Biochemist: How does an antibody grip a surface where exposed hydrophobic side chains, including a tryptophan, lie on strands bordered by acidic loops? That is the problem posed by this DUF2917 domain-containing protein from Betaproteobacteria.

The target sequence is: MELHLKAPLIALAPGEVIALDDVAGATIKPTRGTVWITEEGDTADFVLRPGERRVVQNEGRTVVQAIDCAWISIRESLPEAA

The starting antibody Fv is: VH: QVQLQESGPGLVKPSETLSLTCTVSGFSDSPFFIHWVRQAPGKGLEWLGVIYLSGFTNYNTPFTSRLTISVDTSKNQFSLKLSSVTAADTAVYYCARQYFIAFDHWGQGTLVTVSS VL: EIVLTQSPDFQSVTPKEKVTITCRASQSVVHELHWYQQKPDQSPKLLIKHASILMSGIPSRFSGSGSGTDFTLTINSLEAEDAATYYCQQLFSSPITFGQGTKLEIK

Backbone model:
Amino acid sequence: MELHLKAPLIALAPGEVIALDDVAGATIKPTRGTVWITEEGDTADFVLRPGERRVVQNEGRTVVQAIDCAWISIRESLPEAA
Amino acid sequence: QVQLQESGPGLVKPSETLSLTCTVSGFSDSPFFIHWVRQAPGKGLEWLGVIYLSGFTNYNTPFTSRLTISVDTSKNQFSLKLSSVTAADTAVYYCARQYFIAFDHWGQGTLVTVSS
Amino acid sequence: EIVLTQSPDFQSVTPKEKVTITCRASQSVVHELHWYQQKPDQSPKLLIKHASILMSGIPSRFSGSGSGTDFTLTINSLEAEDAATYYCQQLFSSPITFGQGTKLEIK
């Protein structure tokens, strides 16, 4: 499975929450602003600041909330023949 | 340990402005938001609004014309002002910390009675 | 606005019995449904975040389940100290809303 890396940035208003389905293995990276990330079934919550990234670990849904205005990119890992 | 404490006058006259302060203390390395929630005697919880780090606010619809939420970052103090109060505004007022997508700490609450 | 409807509004229960409280959302909140306990004359206390994640220090007799629109809080063996009002809450969509509350009393 391959995701185009030039996919548009997702803009989030302050406090806005979005849910992401089927994103295990994808990389979430805020390009502006700071976000909170929670993966379904995971007890840990994560703060990502601009320039930081997280690879989604779990198969469930992932929820992202903007702390203030934020822009995020979502990049799926390129499937590679190991 | 994070602690929140509401303060302000317990009695406010009708048509005047209710003014409360929430002081946040304790160790916190992560960003958070402060919300205001109220509870009329014998009733459920009613969300009033929130202030974000940018200073933007978001108010519950019935309160948009009367409510002001602000912050003094030098004192870690959050303020609520509700103008033109009536008896219907009598309630316990709480401040609550949002850390991630839940309110993990609440103040003790302060009763405000609107009466002439 | 997402309306949260709890059931029942009130329940008188015998200690050691299992109690089930439901919360139904008018629109999906994914797994972002939180449960609070409020004892008389106290502020609310977060019990369960994200539908099913028990907060530190909360007894294991409490559990939560559900996703989407239908959620359940369960107390497997009720203790006298669990007499309180329980609220569900969503923060997934503004405005933030609470359920109307479920009051549990000990019989």
């Amino acid at each position: 499975m391959e995701l185009h890396l030039k996919a548009p940035l997702i803009a989030l208003a302050p406090g806005e929450v979005i849910a992401l389905d089927d994103v295990a293995g994808a990389t979430i990276k805020p390009t502006r602003g700071t976000v909170w990330i929670t993966e379904e079934g995971d007890t840990a919550d994560f703060v990502l600041r601009p320039g930081e990234r997280r690879v989604v670990q779990n198969e469930g849904r992932t929820v992202v909330q903007a702390i203030d205005c934020a822009w995020i990119s979502i990049r799926e890992s390129l499937p590679e023949a190991a | 340990q994070v602690q929140l404490q509401e303060s302000g006058p317990g009695l406010v006259k009708p048509s005047e402005t209710l003014s409360l302060t929430c002081t946040v203390s304790g160790f916190s390395d992560s960003p958070f938001f402060i919300h205001w929630v109220r509870q009329a005697p014998g009733k459920g919880l009613e969300w009033l609004g929130v202030i974000y780090l940018s200073g933007f606010t978001n108010y519950n619809t019935p309160f948009t014309s009367r409510l002001t939420i602000s912050v003094d970052t030098s004192k870690n103090q959050f303020s609520l002002k509700l103008s033109s109060v009536t008896a219907a505004d009598t309630a316990v007022y709480y401040c609550a910390r949002q850390y991630f997508i839940a309110f993990d700490h609440w103040g003790q609450g302060t009763l405000v009675t609107v009466s002439s | 606005e997402i309306v949260l409807t709890q059931s029942p509004d009130f329940q008188s229960v015998t200690p050691k019995e299992k109690v089930t409280i439901t919360c139904r959302a008018s629109q999906s909140v994914v797994h972002e449904l939180h449960w609070y306990q409020q004892k008389p004359d106290q502020s609310p206390k977060l019990l369960i975040k994200h539908a099913s994640i028990l907060m530190s220090g909360i007894p294991s007799r409490f559990s939560g389940s559900g996703s989407g629109t239908d959620f359940t809080l369960t107390i497997n063996s009720l203790e006298a100290e669990d007499a309180a009002t329980y609220y569900c809450q969503q923060l997934f969509s503004s405005p933030i809303t609470f359920g109307q509350g479920t009051k549990l009393e000990i019989k």

Structural biologist: All structures and binding effects here are inferred by computation, not observed. Numbering runs sequentially along each chain. Binder residues are marked heavy or light, and the rest belong to the target. Each trial is compared with the template, the best design so far.

Biochemist: Heavy Y52 in CDR-H2 rests on P14 and G15, and heavy F100 in CDR-H3 covers W36, D45, F46 and V47. Are heavy Y52->G and F100->P likely to strengthen binding?

Structural biologist: No, they probably weaken it, so the template stays. The variant cannot be placed reliably on the target. Losing both rings plausibly removes too much packing surface.

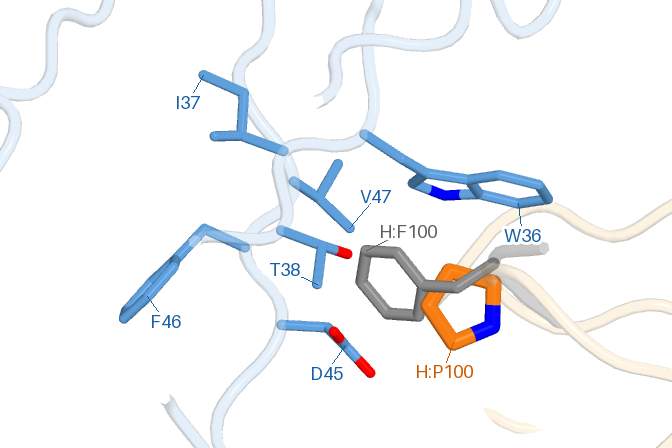
Heavy F100->P overlaid on the earlier pose near target W36, D45, F46 and V47, with the old side chain gray, the new one orange and target residues blue. The close-ups each come from a single predicted structure, whose polar contacts are dashed; only those that persist from model to model count as bonds in the text.

Biochemist: Heavy F33 in CDR-H1 lies against W36 and I67. Say whether heavy F33->V raises binding.

Structural biologist: It does in the prediction, and this becomes the template. Valine only grazes those residues, so the contacts don't explain the gain.

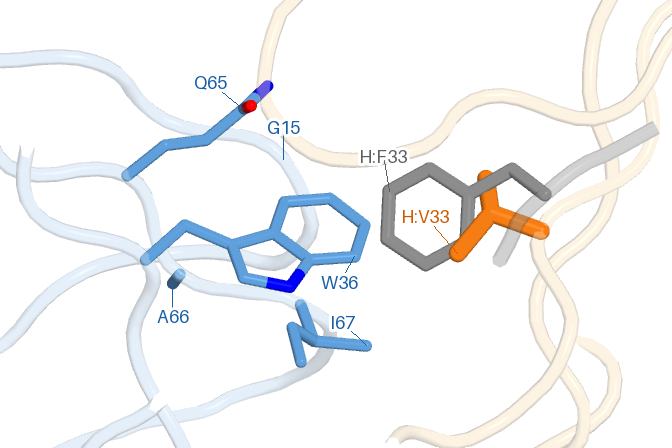
Heavy F33->V near target W36 and I67.

Biochemist: Heavy Y99 in CDR-H3 just brushes W36. Does heavy Y99->N strengthen binding to the target?

Structural biologist: No, predicted binding gets much weaker, and no dependable pose emerges. With so little direct contact, the tyrosine may instead support the shape of its loop.

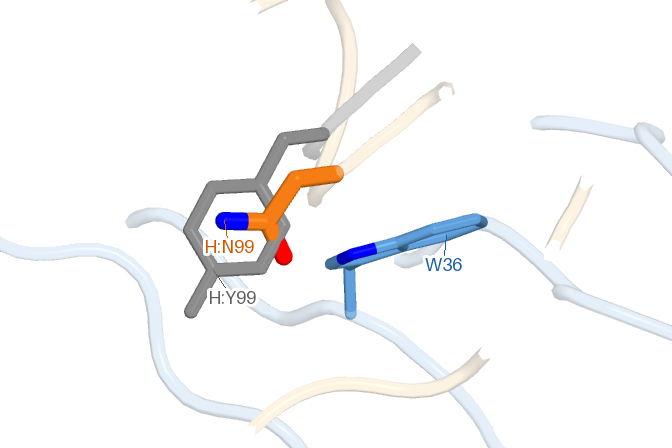
Heavy Y99->N near target W36.

Biochemist: Heavy I101 in CDR-H3 meets Q65, while light E32 in CDR-L1 touches V63 and hydrogen-bonds to T38. Do heavy I101->L and light E32->L reduce affinity?

Structural biologist: No, predicted affinity increases greatly, and both enter the template. Heavy L101 reaches W36 and T38 as well as Q65. Light L32 gives up the hydrogen bond but keeps V63. A better-fitting branch and one less acid facing an acidic target could both help, though neither change is tested alone.

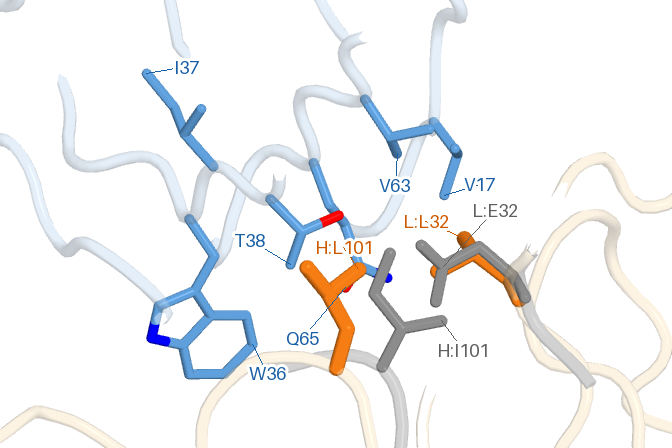
Heavy I101->L and light E32->L near target W36, T38, V63 and Q65.

Biochemist: Heavy Y99 still grazes W36. Light H31 in CDR-L1 touches E40 and V63 and hydrogen-bonds to T38, and light I96 in CDR-L3 has no stable contact. Might heavy Y99->G, light H31->V and light I96->W make a weaker binder?

Structural biologist: Yes, a weaker binder is predicted, so none is kept. Heavy G99 still skims W36, light W96 reaches G15 and heavy Y52 gains D68. However, light V31 retains only E40, and heavy L101 loses T38. Poorer coverage around T38 or a floppier CDR-H3 could be responsible.

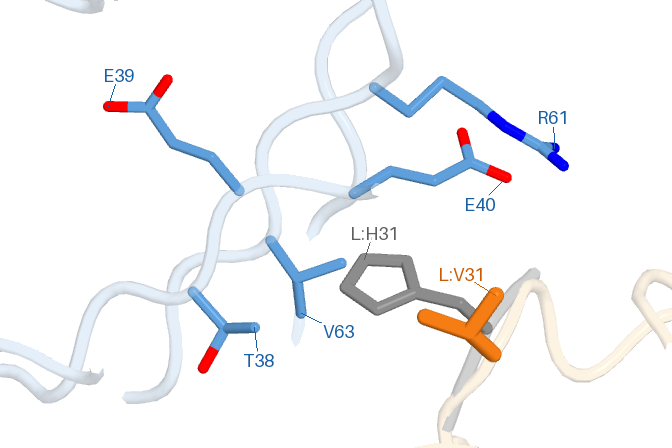
Light H31->V near target T38, E40 and V63.

Biochemist: In the template, heavy V33 contacts W36, heavy F56 in CDR-H2 contacts P14, and heavy F100 covers W36, D45, F46 and V47. State how heavy V33->F, F56->T and F100->Y alter the interaction.

Structural biologist: The modelled interaction is enhanced, and all three join the template. The restored heavy F33 spans W36 and I67, and heavy L53 regains I67. Heavy T56 hardly reaches P14, while heavy Y100 keeps the same partners. Its hydroxyl may suit the polar edge of that patch, but the credit can't be assigned to one change.

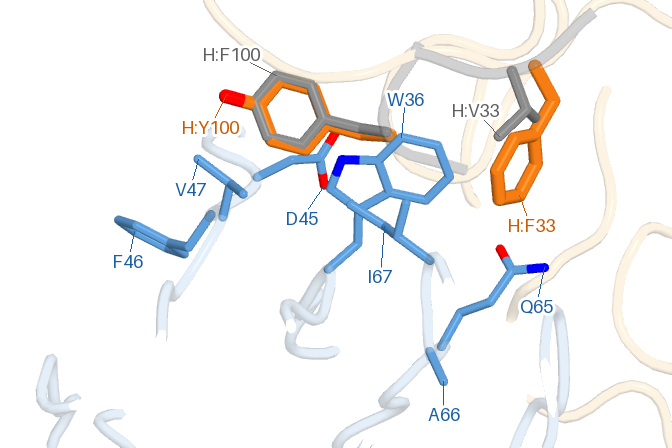
Heavy F100->Y and V33->F near target W36, D45, V47 and I67.

Biochemist: The backbone of heavy D29 in CDR-H1 hydrogen-bonds to R49. Light H50 in CDR-L2 sits on T38 and hydrogen-bonds to D45. Are heavy D29->P and light H50->D likely to strengthen binding?

Structural biologist: No, they probably weaken it severely. Light D50 puts a negative charge beside D45, which suggests repulsion. Heavy P29 only brushes R49, and heavy S54 loses its hydrogen bond to D68. The template stands.

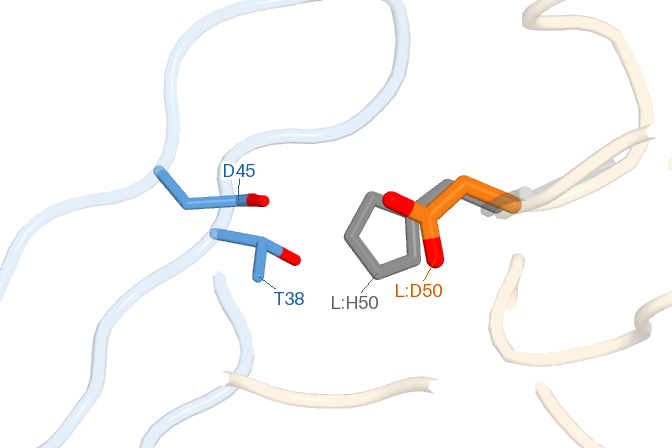
Light H50->D near target T38 and D45.

Biochemist: Heavy F33 touches W36 and I67, heavy Y100 covers W36 and D45 through V47, and light L32 meets V63. Say whether heavy F33->L, heavy Y100->A and light L32->F raise binding.

Structural biologist: They don't; they lower predicted binding sharply. Heavy L33 and light F32 keep their partners, but heavy A100 no longer reaches F46 or V47. Among other shifts, heavy S30 and L101 let go of W36. The missing tyrosine ring is a likely contributor.

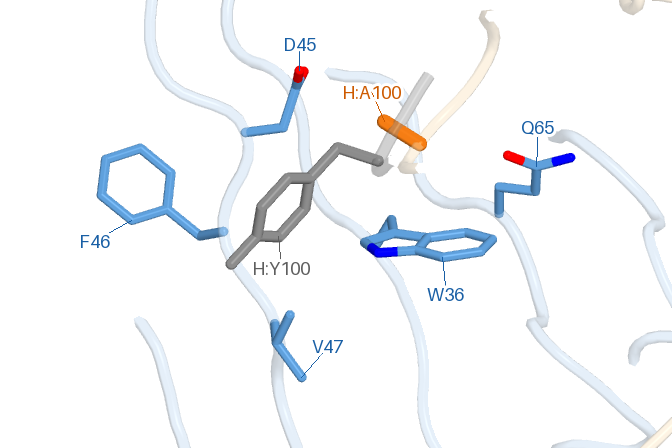
Heavy Y100->A near target W36, D45, F46 and V47.

Biochemist: Heavy Q98 in CDR-H3 leans on W36 and hydrogen-bonds to Q65. Light H31 now contacts E39, E40 and V63. Do heavy Q98->G and light H31->F reduce affinity?

Structural biologist: No, computed affinity seems steady, and the template is unchanged. Light F31 adds T38 and R61. Heavy G98 loses the Q65 bond and most contact with W36, heavy L101 slips off W36 and T38, and light H50 loses its D45 bond. Gains and losses may cancel.

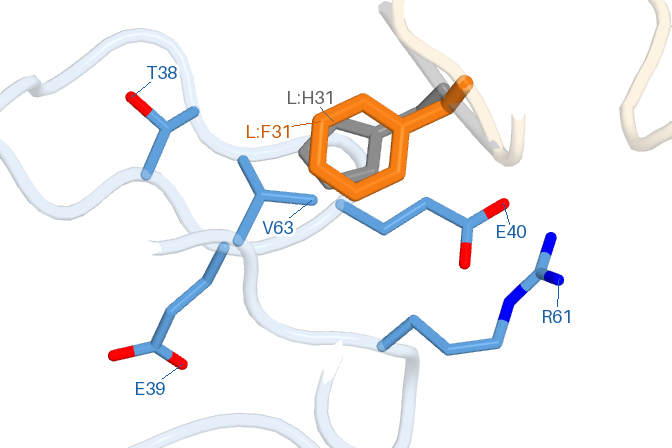
Light H31->F near target T38, E39, E40, R61 and V63.

Biochemist: Heavy L53 in CDR-H2 rests on I67, heavy Y100 on W36 and D45 through V47, and light L32 on V63. Could you tell me if heavy L53->Y, heavy Y100->E and light L32->H make a weaker binder?

Structural biologist: Yes, a far weaker one is expected. There is no trustworthy pose to inspect, but replacing an aromatic ring with an acid near D45 is a plausible cause.

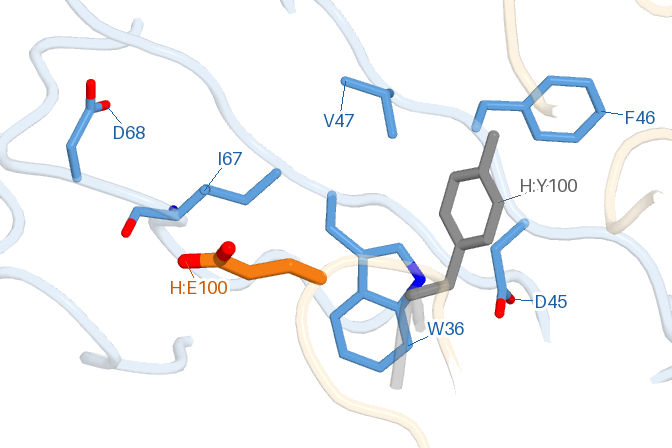
Heavy Y100->E near target W36, D45, F46 and V47.

Biochemist: Light H50 touches T38 and hydrogen-bonds to D45. State how light H50->Y alters the interaction.

Structural biologist: It leaves the predicted interaction essentially unaltered, so histidine stays. Tyrosine preserves both contacts and also lies against D45. Considering the aspartate variant too, this position seems to suit a ring that can donate a hydrogen bond.

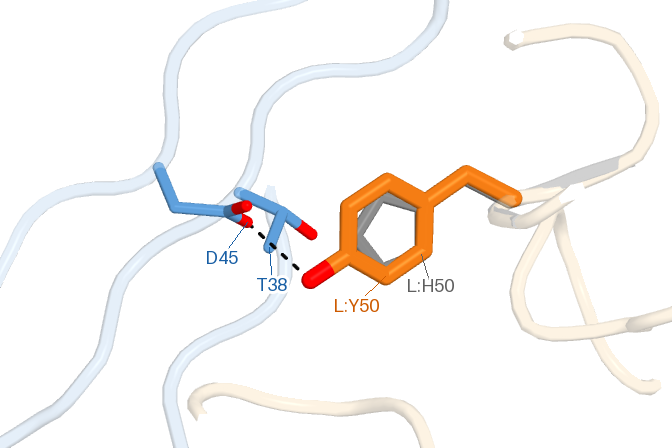
Light H50->Y near target T38 and D45.

Biochemist: Heavy Y100 spans W36, D45, F46 and V47. Is heavy Y100->P alone likely to strengthen binding?

Structural biologist: No, it probably weakens it. Proline keeps W36 and D45 but misses F46 and V47, and the hydrogen bond from heavy S30 to W36 disappears. This isolated change suggests that the ring's reach matters, although proline may also distort the loop.

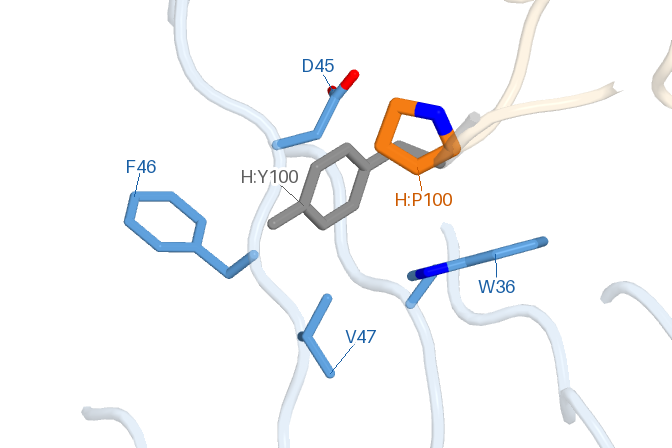
Heavy Y100->P near target W36, D45, F46 and V47.

Biochemist: Heavy S30 in CDR-H1 hydrogen-bonds to W36, heavy Y52 covers P14 and G15, and heavy Y100 occupies that same patch from W36 to V47. Say whether heavy S30->D, Y52->G and Y100->P raise binding.

Structural biologist: They don't; modelled binding falls. Heavy D30 forms a salt bridge with R49, but heavy G52 makes no lasting contact, and heavy P100 again misses F46 and V47. The new charge pair apparently cannot repay the lost packing.

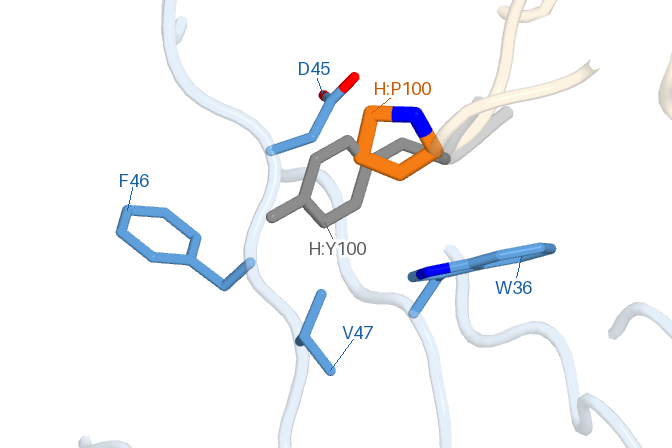
Heavy Y100->P beside target W36, D45, F46 and V47.

Biochemist: Heavy Y100 contacts W36 and D45 through V47, while light H31 contacts E39, E40 and V63. Do heavy Y100->F and light H31->V strengthen binding?

Structural biologist: No, binding is predicted to get much weaker. Heavy F100 keeps the same partners, whereas light V31 loses E39 and V63, and heavy L101 loses T38. That echoes the earlier light V31 variant and suggests valine is too short, though the missing hydroxyl may also count.

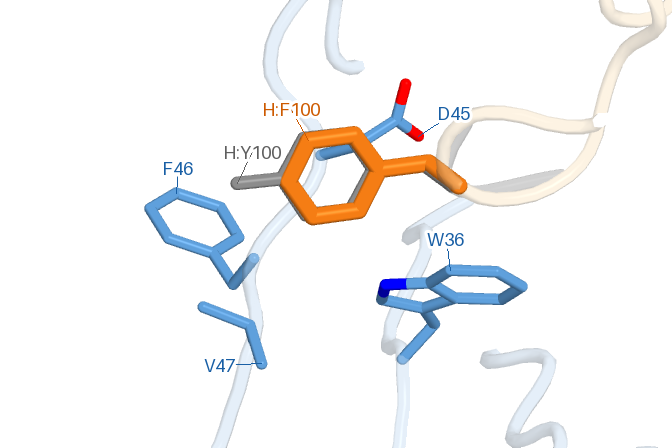
Heavy Y100->F near target W36, D45, F46 and V47.

Biochemist: Heavy F32 in CDR-H1 makes only glancing contact with W36. Does heavy F32->L reduce affinity?

Structural biologist: Yes, computed affinity seems to decrease. Leucine grazes W36 too, but heavy S30 and S54 lose their hydrogen bonds to W36 and D68, respectively, and heavy L101 leaves W36. The phenylalanine may hold neighbouring loops in position.

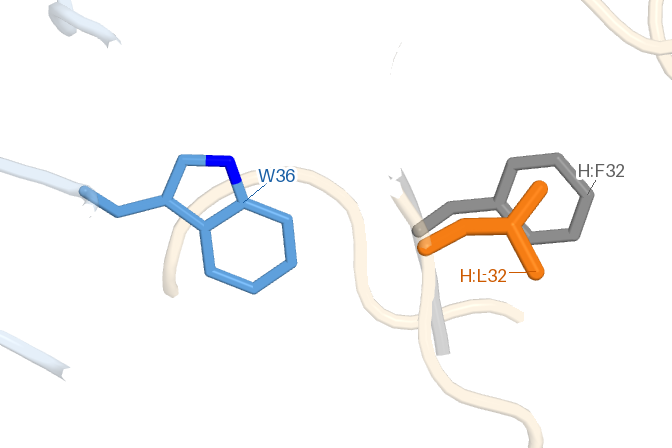
Heavy F32->L near target W36.

Biochemist: Heavy T56 scarcely reaches P14. I wonder whether heavy T56->V makes a weaker binder.

Structural biologist: Not weaker, just about equivalent in the prediction, so threonine stays. Valine settles against P14 without a clear benefit, which suggests this contact contributes little.

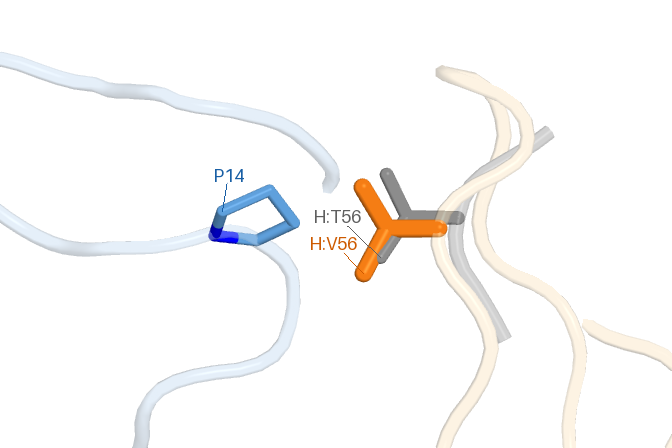
Heavy T56->V near target P14.

Biochemist: Heavy Y52 lies on P14 and G15, heavy Y100 on W36 and D45 through V47, and light F92 in CDR-L3 on V17 and A19. State how heavy Y52->F, heavy Y100->M and light F92->L alter the interaction.

Structural biologist: The predicted interaction is greatly diminished. Heavy F52 keeps its contacts, but heavy M100 loses V47, light L92 only skims V17 and A19, and heavy S30 loses its W36 bond. Aliphatic side chains may cover these strands less well than broad rings.

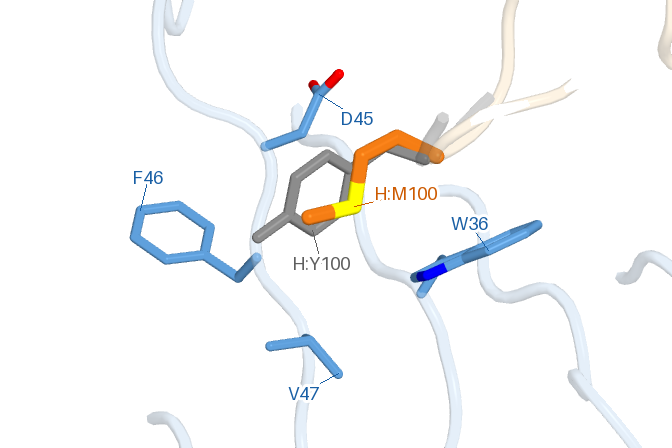
Heavy Y100->M near target W36, D45, F46 and V47.

Biochemist: Heavy S30 hydrogen-bonds to W36, light L32 meets V63, and light F92 covers V17 and A19. Are heavy S30->D, light L32->G and light F92->V likely to strengthen binding?

Structural biologist: No, they probably weaken it greatly. The pose is too uncertain to read contacts from, but shrinking both light-chain residues could strip away much of that chain's hydrophobic grip.

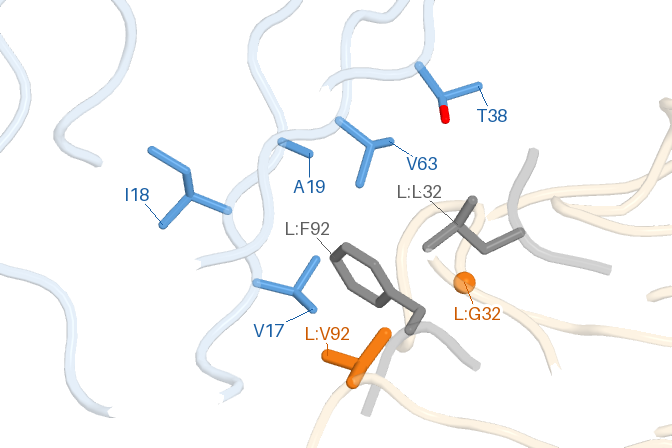
Light F92->V and L32->G near target V17, A19 and V63.

Biochemist: Which design ranks best overall?

Structural biologist: The template from the sixth trial, which carries heavy F56->T, F100->Y and I101->L plus light E32->L, with heavy F33 back as it began. It is predicted to bind far better than the start, and its interface is modelled with confidence.

Its sequence is: VH: QVQLQESGPGLVKPSETLSLTCTVSGFSDSPFFIHWVRQAPGKGLEWLGVIYLSGTTNYNTPFTSRLTISVDTSKNQFSLKLSSVTAADTAVYYCARQYYLAFDHWGQGTLVTVSS VL: EIVLTQSPDFQSVTPKEKVTITCRASQSVVHLLHWYQQKPDQSPKLLIKHASILMSGIPSRFSGSGSGTDFTLTINSLEAEDAATYYCQQLFSSPITFGQGTKLEIK

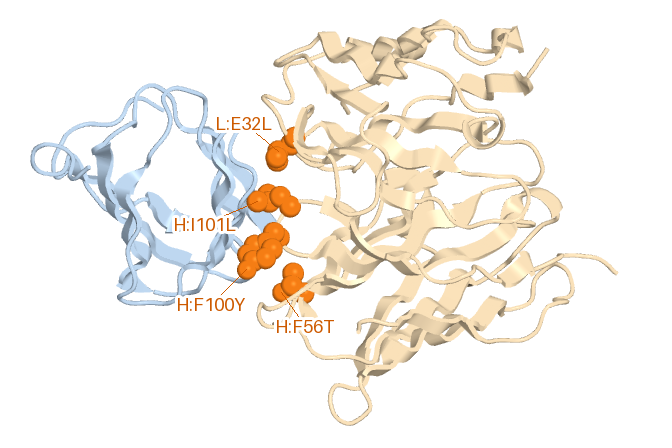
The whole final complex, with the target pale blue, the binder pale orange and side chains that differ from the start as orange spheres.

Biochemist: So what does this target want from a binder?

Structural biologist: The predictions favor broad hydrophobic coverage centred on W36. That means an aromatic ring at heavy 100 reaching F46 and V47, with leucine at heavy 101 across W36, T38 and Q65. Around them, the favored design puts light L32 on V63, light F92 on V17 and A19, heavy Y52 on P14 and G15, and a ring at light 31 between E40 and V63. Many of these preferences rest on combined changes, so their individual weights are uncertain.

At the acidic rim, the predictions favor a hydrogen-bond donor for D45, either histidine or tyrosine at light 50, alongside the salt bridge from light K49. They also favor keeping heavy F32 and Y99, despite their slight contact with the target, while heavy 33 and 56 look more tolerant. They disfavor acids facing D45, proline or small residues at heavy 100, and trimming the light-chain side chains that cover the strands.